A binder at this site has to satisfy exposed backbone along a β-strand while accommodating aromatic rings, small polar groups and charges of both signs. The target is a peptidase A2 domain-containing protein from candidate division MSBL1, possibly just one domain of it.

Target sequence: MDYDKDYFSKKPAPFLEVEISDPKSIQTTSEDAILDSGSFISTIPPHIAEELPLTIRGNPIPIYGELKETVYVCLSFLEFSFYKRIALWKLPKGHAVIGRDILNELKVVLDGKNFNFEIIDC

The starting design is an 88-residue minibinder: SPTISVDPNVNPPLAIVEVASGTDEEIRELARRGAHAVIAVLLDRSFVGTIDVRLSDGTRVIFRAEVVRTPLGDGEKRHRITRLERIQ

Every structure and outcome here is a computed prediction, not a laboratory measurement. Each step makes a substitution in the binder and is compared with the incumbent, the best design so far.

## Step 1: I4V

Ile4, in the binder's first strand, rests against the target's Ile26. What happens when I4V shortens it?

The substitution is predicted to be neutral and is not kept. Valine still reaches Ile26, so the extra carbon appears dispensable.

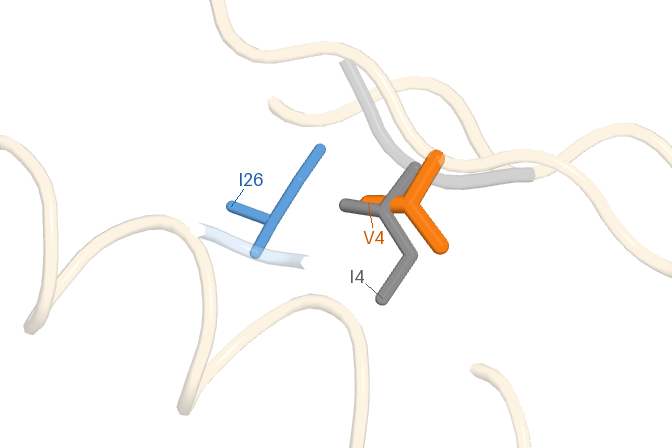
I4V beside the target's Ile26, with the old side chain gray, the new one orange and target residues blue. Throughout, dashed lines are the polar contacts of just the one model drawn; the text counts only contacts that most of the models share.

## Step 2: R80Q

The binder's fifth strand pairs with the target. Its Arg80 touches the target's Glu79 and Phe80 and forms a salt bridge with Asp121. How does R80Q fare?

It comes out level in the prediction, and arginine stays. Glutamine retains only the Phe80 contact, suggesting that the salt bridge adds little in this design.

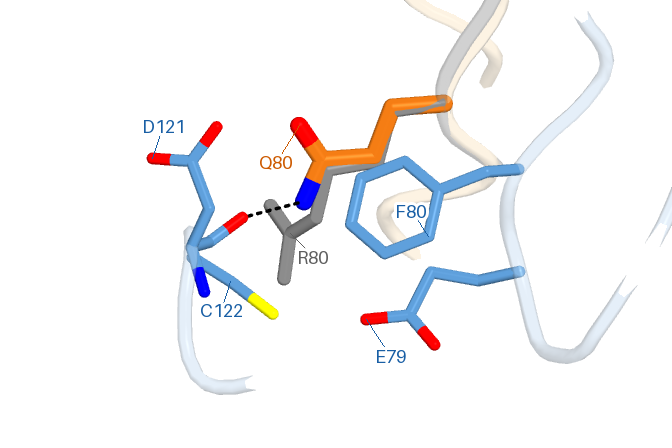
R80Q with the target's Glu79, Phe80 and Asp121.

## Step 3: R80V

Can a short, branched hydrocarbon, through R80V, replace the same arginine beside the target's Glu79, Phe80 and Asp121?

The predicted effect is again neutral, leaving the incumbent in place. Valine touches Phe80, while the binder's His36 gains contacts with the target's Ser76 and Leu78, and its Ala37 meets Ile26. These may offset what is lost.

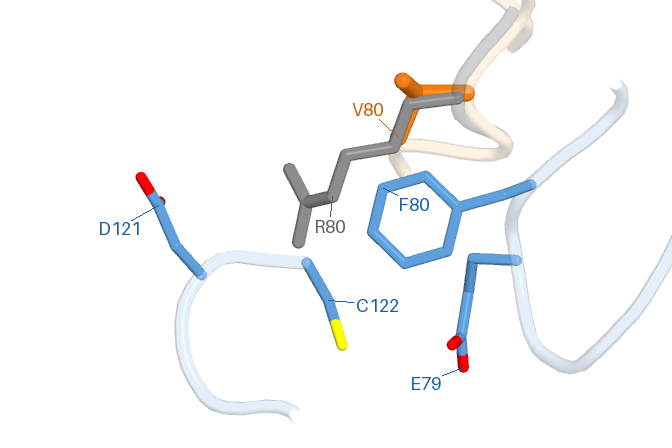
R80V near the target's Glu79, Phe80 and Asp121.

## Step 4: H36F

His36, on the binder's helix, touches and hydrogen-bonds to the target's Ser81. What follows from H36F?

This variant comes out ahead in the prediction and becomes the incumbent. Phenylalanine gives up the hydrogen bond but lies against the target's Ser76, Phe80 and Ser81. Broader coverage by a nonpolar ring probably outweighs the polar interaction.

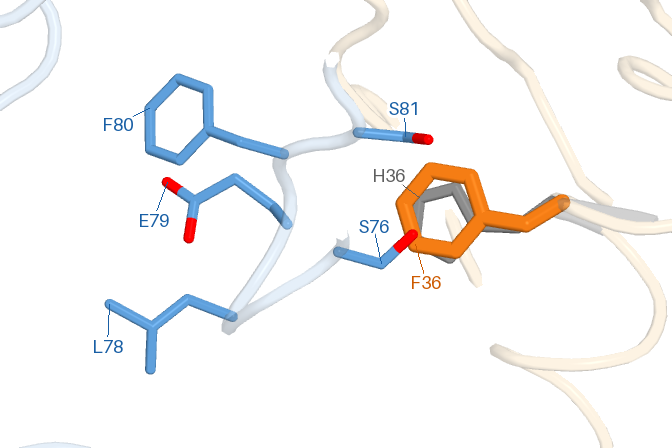
H36F among the target's Ser76, Phe80 and Ser81.

## Step 5: H79D

In the pairing strand, the binder's His79 bonds backbone to backbone with the target's Ser81 and leans on Tyr83. What does H79D do?

It is predicted to be beneficial and is carried forward with H36F. Aspartate preserves the backbone bond and leaves Tyr83, which the binder's Glu76 now touches. The contacts offer no clear explanation for the gain.

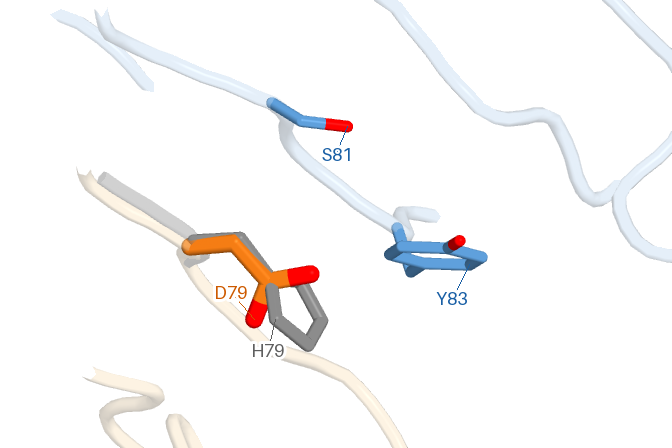
H79D with the target's Ser81 and Tyr83.

## Step 6: R78D

The binder's Arg78, also in this strand, lies along the target's Phe80 and Phe82 and hydrogen-bonds to the backbone of Glu105. What is the effect of R78D?

The variant falls far behind in the prediction and is dropped. No reliable bound arrangement emerges. Aspartate is probably too short to cover the rings, cannot donate the same hydrogen bond, and would bring negative charge toward Glu105.

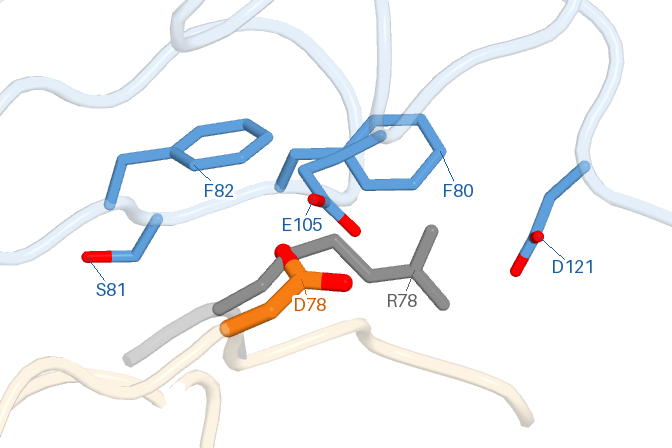
R78D and the target's Phe80, Phe82 and Glu105.

## Step 7: E76R

Glu76 of the binder's pairing strand contacts the target's Tyr83, forms a salt bridge with Lys84 and hydrogen-bonds to the backbone of Arg85. How does the charge reversal E76R turn out?

It is predicted to be strongly deleterious and is discarded. The binder can no longer be placed with confidence. Arginine would likely repel Lys84 and lose the carboxylate's bond to the backbone.

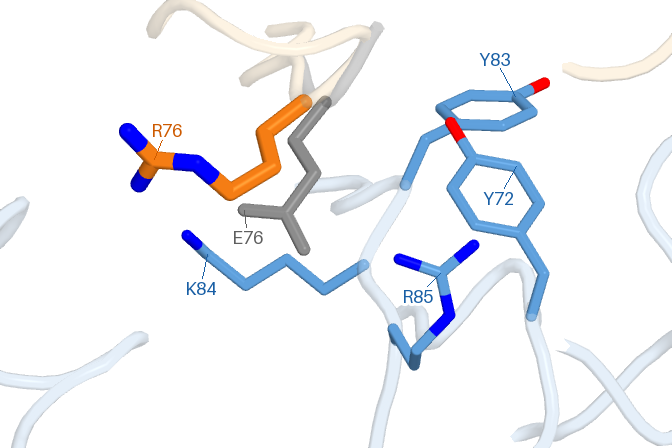
E76R near the target's Tyr83, Lys84 and Arg85.

## Step 8: R80Y

In the incumbent, Arg80 touches the target's Phe80 and pairs with Asp121. What about an aromatic ring here, R80Y?

The prediction is essentially unchanged, so arginine remains. Tyrosine contacts the target's Glu79, Phe80 and Asp121 without a salt bridge, and the binder's Arg32 gains a hydrogen bond to the Leu78 backbone. Positive charge again seems optional at this position.

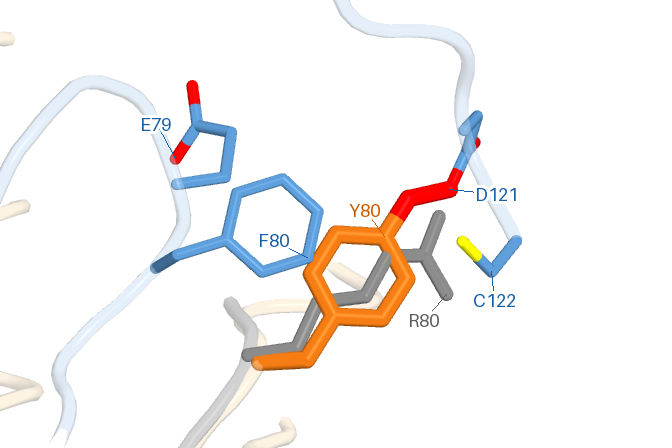
R80Y alongside the target's Glu79, Phe80 and Asp121.

## Step 9: F36L

The binder's helix residue Phe36 currently covers the target's Glu79, Phe80 and Ser81. What happens with the aliphatic substitution F36L?

The variant is expected to be a weaker binder and is set aside. Leucine reaches only Ser81, and the binder's Ile81 loses its packing against Glu79. Hydrophobicity alone apparently cannot replace the ring's breadth.

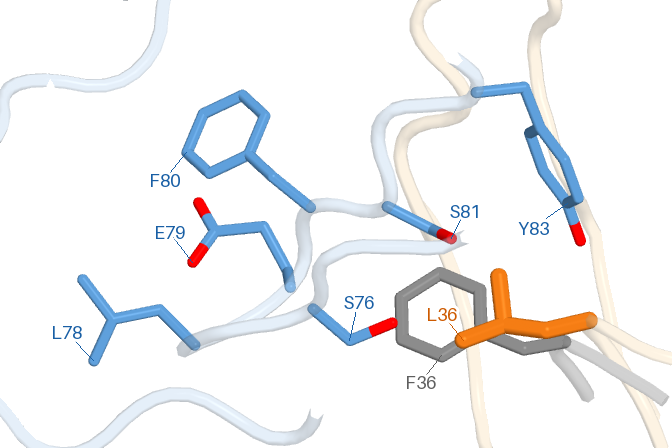
F36L with the target's Glu79, Phe80 and Ser81.

## Step 10: F36V

How does F36V compare, putting valine in place of that ring over the target's Glu79, Phe80 and Ser81?

It comes out far behind in the prediction, and Phe36 stays. Valine also touches only Ser81. Its smaller size and poorer helix propensity may explain why it costs more than leucine.

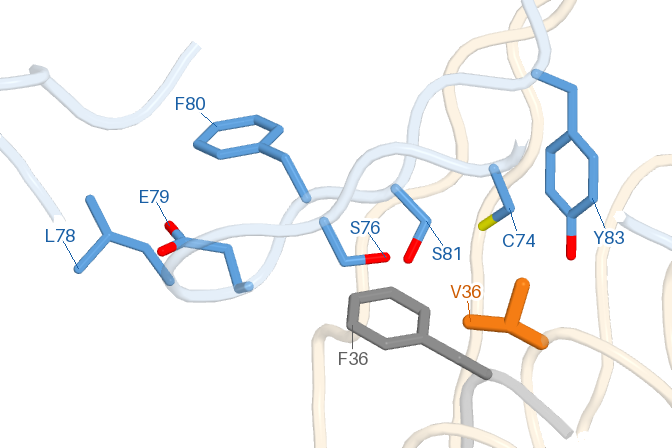
F36V facing the target's Glu79, Phe80 and Ser81.

## Step 11: E76Y

The binder's Glu76 engages the target's Tyr83, the charge of Lys84 and the backbone of Arg85. What does E76Y bring?

A much weaker binder is expected, so glutamate is retained. Tyrosine rests on the target's Tyr72, Lys84 and Arg85 but loses both the salt bridge and the hydrogen bond. New salt bridges from the binder's Arg32 and Arg33 to Glu19, and a bond from Arg32 to the Leu78 backbone, do not compensate. Together with E76R, this points to the carboxylate as the important feature.

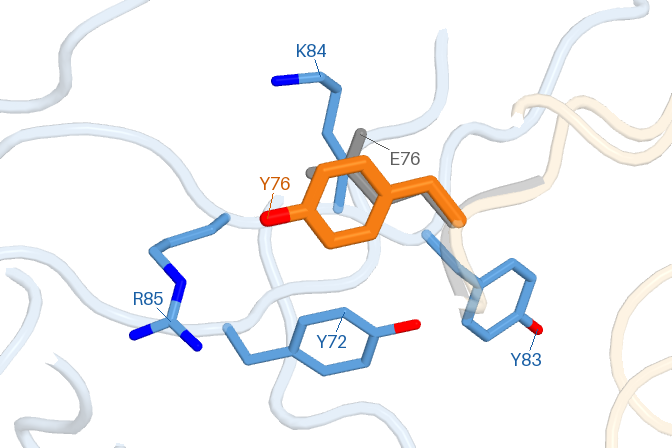
E76Y among the target's Tyr72, Lys84 and Arg85.

## Step 12: R78E

The binder's Arg78 spans the target's Phe80 and Phe82 and bonds to the Glu105 backbone. How does R78E, with a longer acid than aspartate, perform?

This substitution is predicted to be severely deleterious and is not adopted. It yields no trustworthy model of the complex. Extra length does not rescue an acid, which suggests that charge or hydrogen-bond donation matters here.

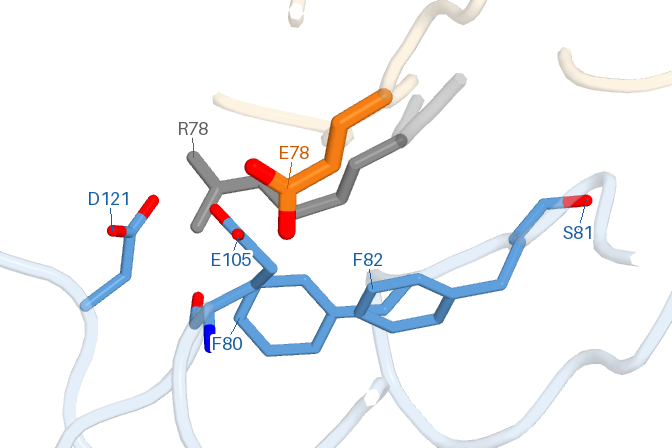
R78E with the target's Phe80, Phe82 and Glu105.

## Step 13: R69L

Arg69, in the binder's fourth strand, only grazes the target's Tyr83. What is the result of R69L?

The variant lands far behind in the prediction and is rejected. Its placement on the target becomes uncertain. So faint a contact does not explain this, though arginine might support the binder's own structure.

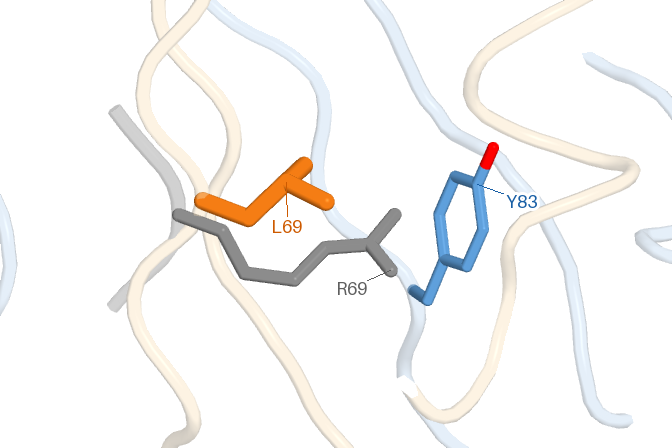
R69L and the target's Tyr83.

## Step 14: A40R

Ala40, on the binder's helix, makes only glancing contact with the target's Tyr83. What happens when A40R introduces a long, charged side chain?

The variant is expected to be a much stronger binder and takes over as incumbent. Arginine lies against the target's Ser21, Pro23 and Cys74, and hydrogen-bonds to Ser21 and the backbones of Ser25 and Ile26. Elsewhere, the binder's Ile4 touches Ile26, Arg33 meets Glu19, and Arg32 bonds to the Leu78 backbone. Arginine's reach and multiple donors probably anchor the helix to a loop that alanine cannot reach.

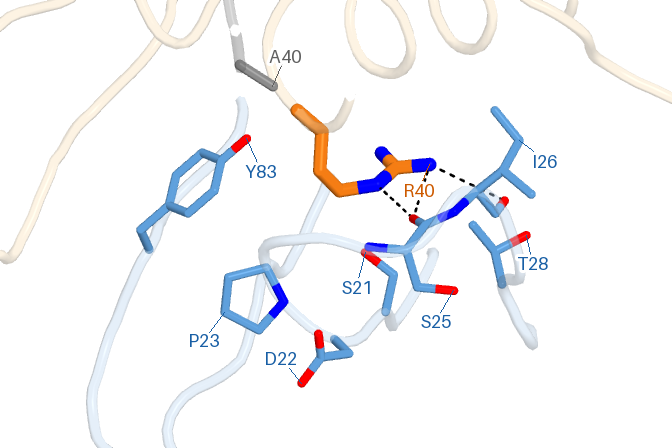
A40R by the target's Ser21, Pro23, Ser25 and Ile26.

## Step 15: I81D

At the end of the paired stretch, the binder's Ile81 touches the target's Glu79 and bonds with it backbone to backbone. How does I81D fare?

The predicted effect is strongly deleterious, and isoleucine stays. No dependable docking is found. Aspartate would put like charges together and favors strands less than isoleucine, either of which could disrupt the pairing.

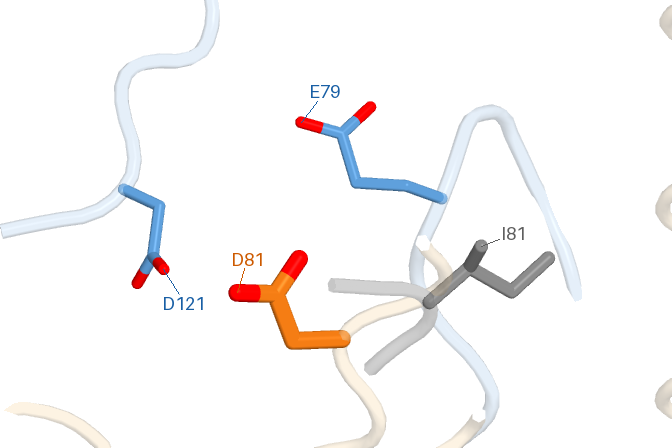
I81D near the target's Glu79 and Asp121.

## Step 16: R40L

The binder's Arg40 contacts the target's Pro23 and Cys74 and hydrogen-bonds to Ser21, Ser25 and Ile26. What comes of making it nonpolar with R40L?

The design drops far behind in the prediction, so Arg40 is kept. Leucine touches Pro23 and Tyr83 but makes none of those hydrogen bonds. The binder's Arg32 and Arg33 also lose hold of Leu78 and Glu19, respectively. As with alanine, the likely shortcoming is a lack of reach and donors.

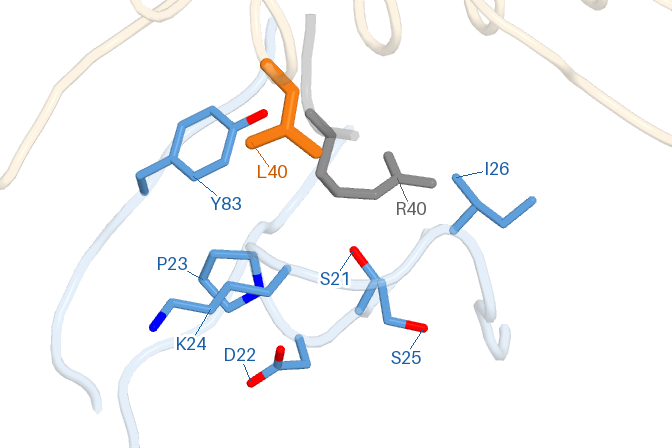
R40L with the target's Ser21, Pro23, Ser25, Ile26 and Tyr83.

## Step 17: L72K

Leu72, in the binder's fourth strand, sits against the target's Glu105. What does the positive charge of L72K do?

The substitution is predicted to be neutral and is not carried forward. Lysine keeps the contact and forms a salt bridge with Glu105, as does the binder's Arg78. However, Arg78 loses Phe80 and its bond to the Glu105 backbone, and Arg32 releases Leu78. Gains and losses seem to cancel.

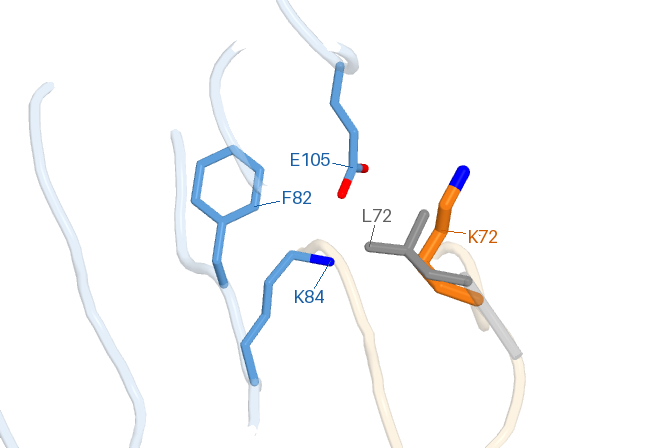
L72K beside the target's Phe82 and Glu105.

## Step 18: R80T

The binder's Arg80 still touches the target's Phe80 and forms its salt bridge with Asp121. What is the outcome of R80T?

It comes out behind in the prediction and is not kept. Threonine touches only Phe80. The binder's Leu72 gains Phe82, but Arg78 loses Phe80 and Arg32 loses its bond to Leu78. Glutamine, valine and tyrosine gave up the salt bridge without penalty in earlier incumbents, so these neighboring shifts or the changed background may be responsible.

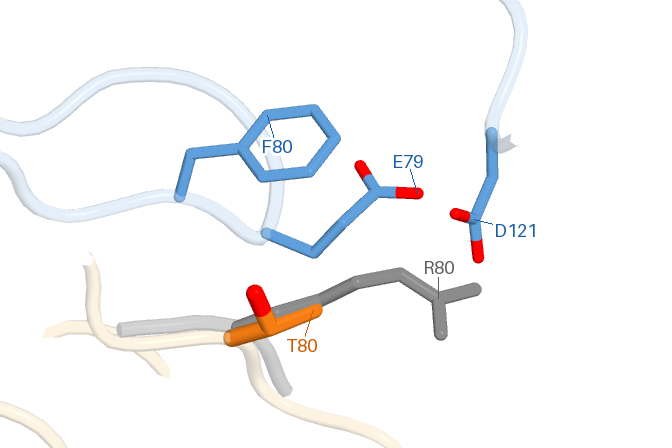
R80T with the target's Glu79, Phe80 and Asp121.

## The resulting design

The best design overall carries H36F+H79D+A40R. It comes out far ahead of the starting design in the prediction, with a confidently modelled interface.

Final sequence: SPTISVDPNVNPPLAIVEVASGTDEEIRELARRGAFAVIRVLLDRSFVGTIDVRLSDGTRVIFRAEVVRTPLGDGEKRDRITRLERIQ

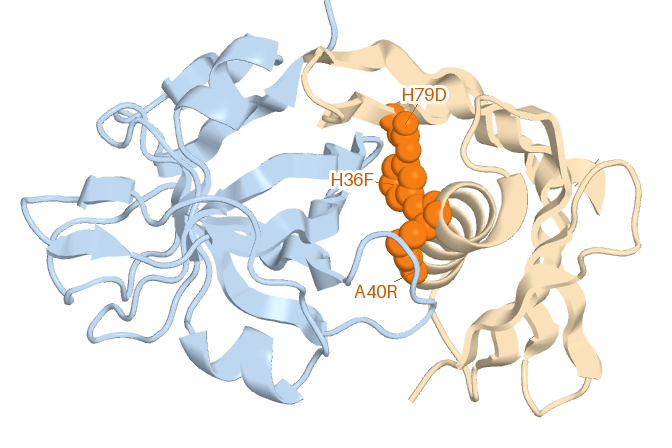
The final complex, with the target pale blue, the binder pale orange and side chains that differ from the start as orange spheres.

## What this target wants

The predictions favor a binder strand that pairs through its backbone at positions 77, 79 and 81 with the target's Tyr83, Ser81 and Glu79. Along that strand they favor glutamate at 76 for the target's Lys84 and Arg85, arginine at 78 across Phe80 and Phe82, aspartate over histidine at 79, and isoleucine over aspartate at 81.

On the binder's helix, they favor a broad aromatic ring at 36, covering the target's Phe80 and Ser81, and arginine at 40, donating hydrogen bonds to Ser21 and the adjoining loop. Binder positions 4 and 72 tolerate the alternatives tried, and 80 accepts several, though threonine is disfavored.

The predictions argue against acids at binder positions 78 and 81, removing the carboxylate at 76, smaller aliphatic residues at 36, and alanine or leucine at 40. They also favor keeping the binder's Arg69, despite how little of the target it touches.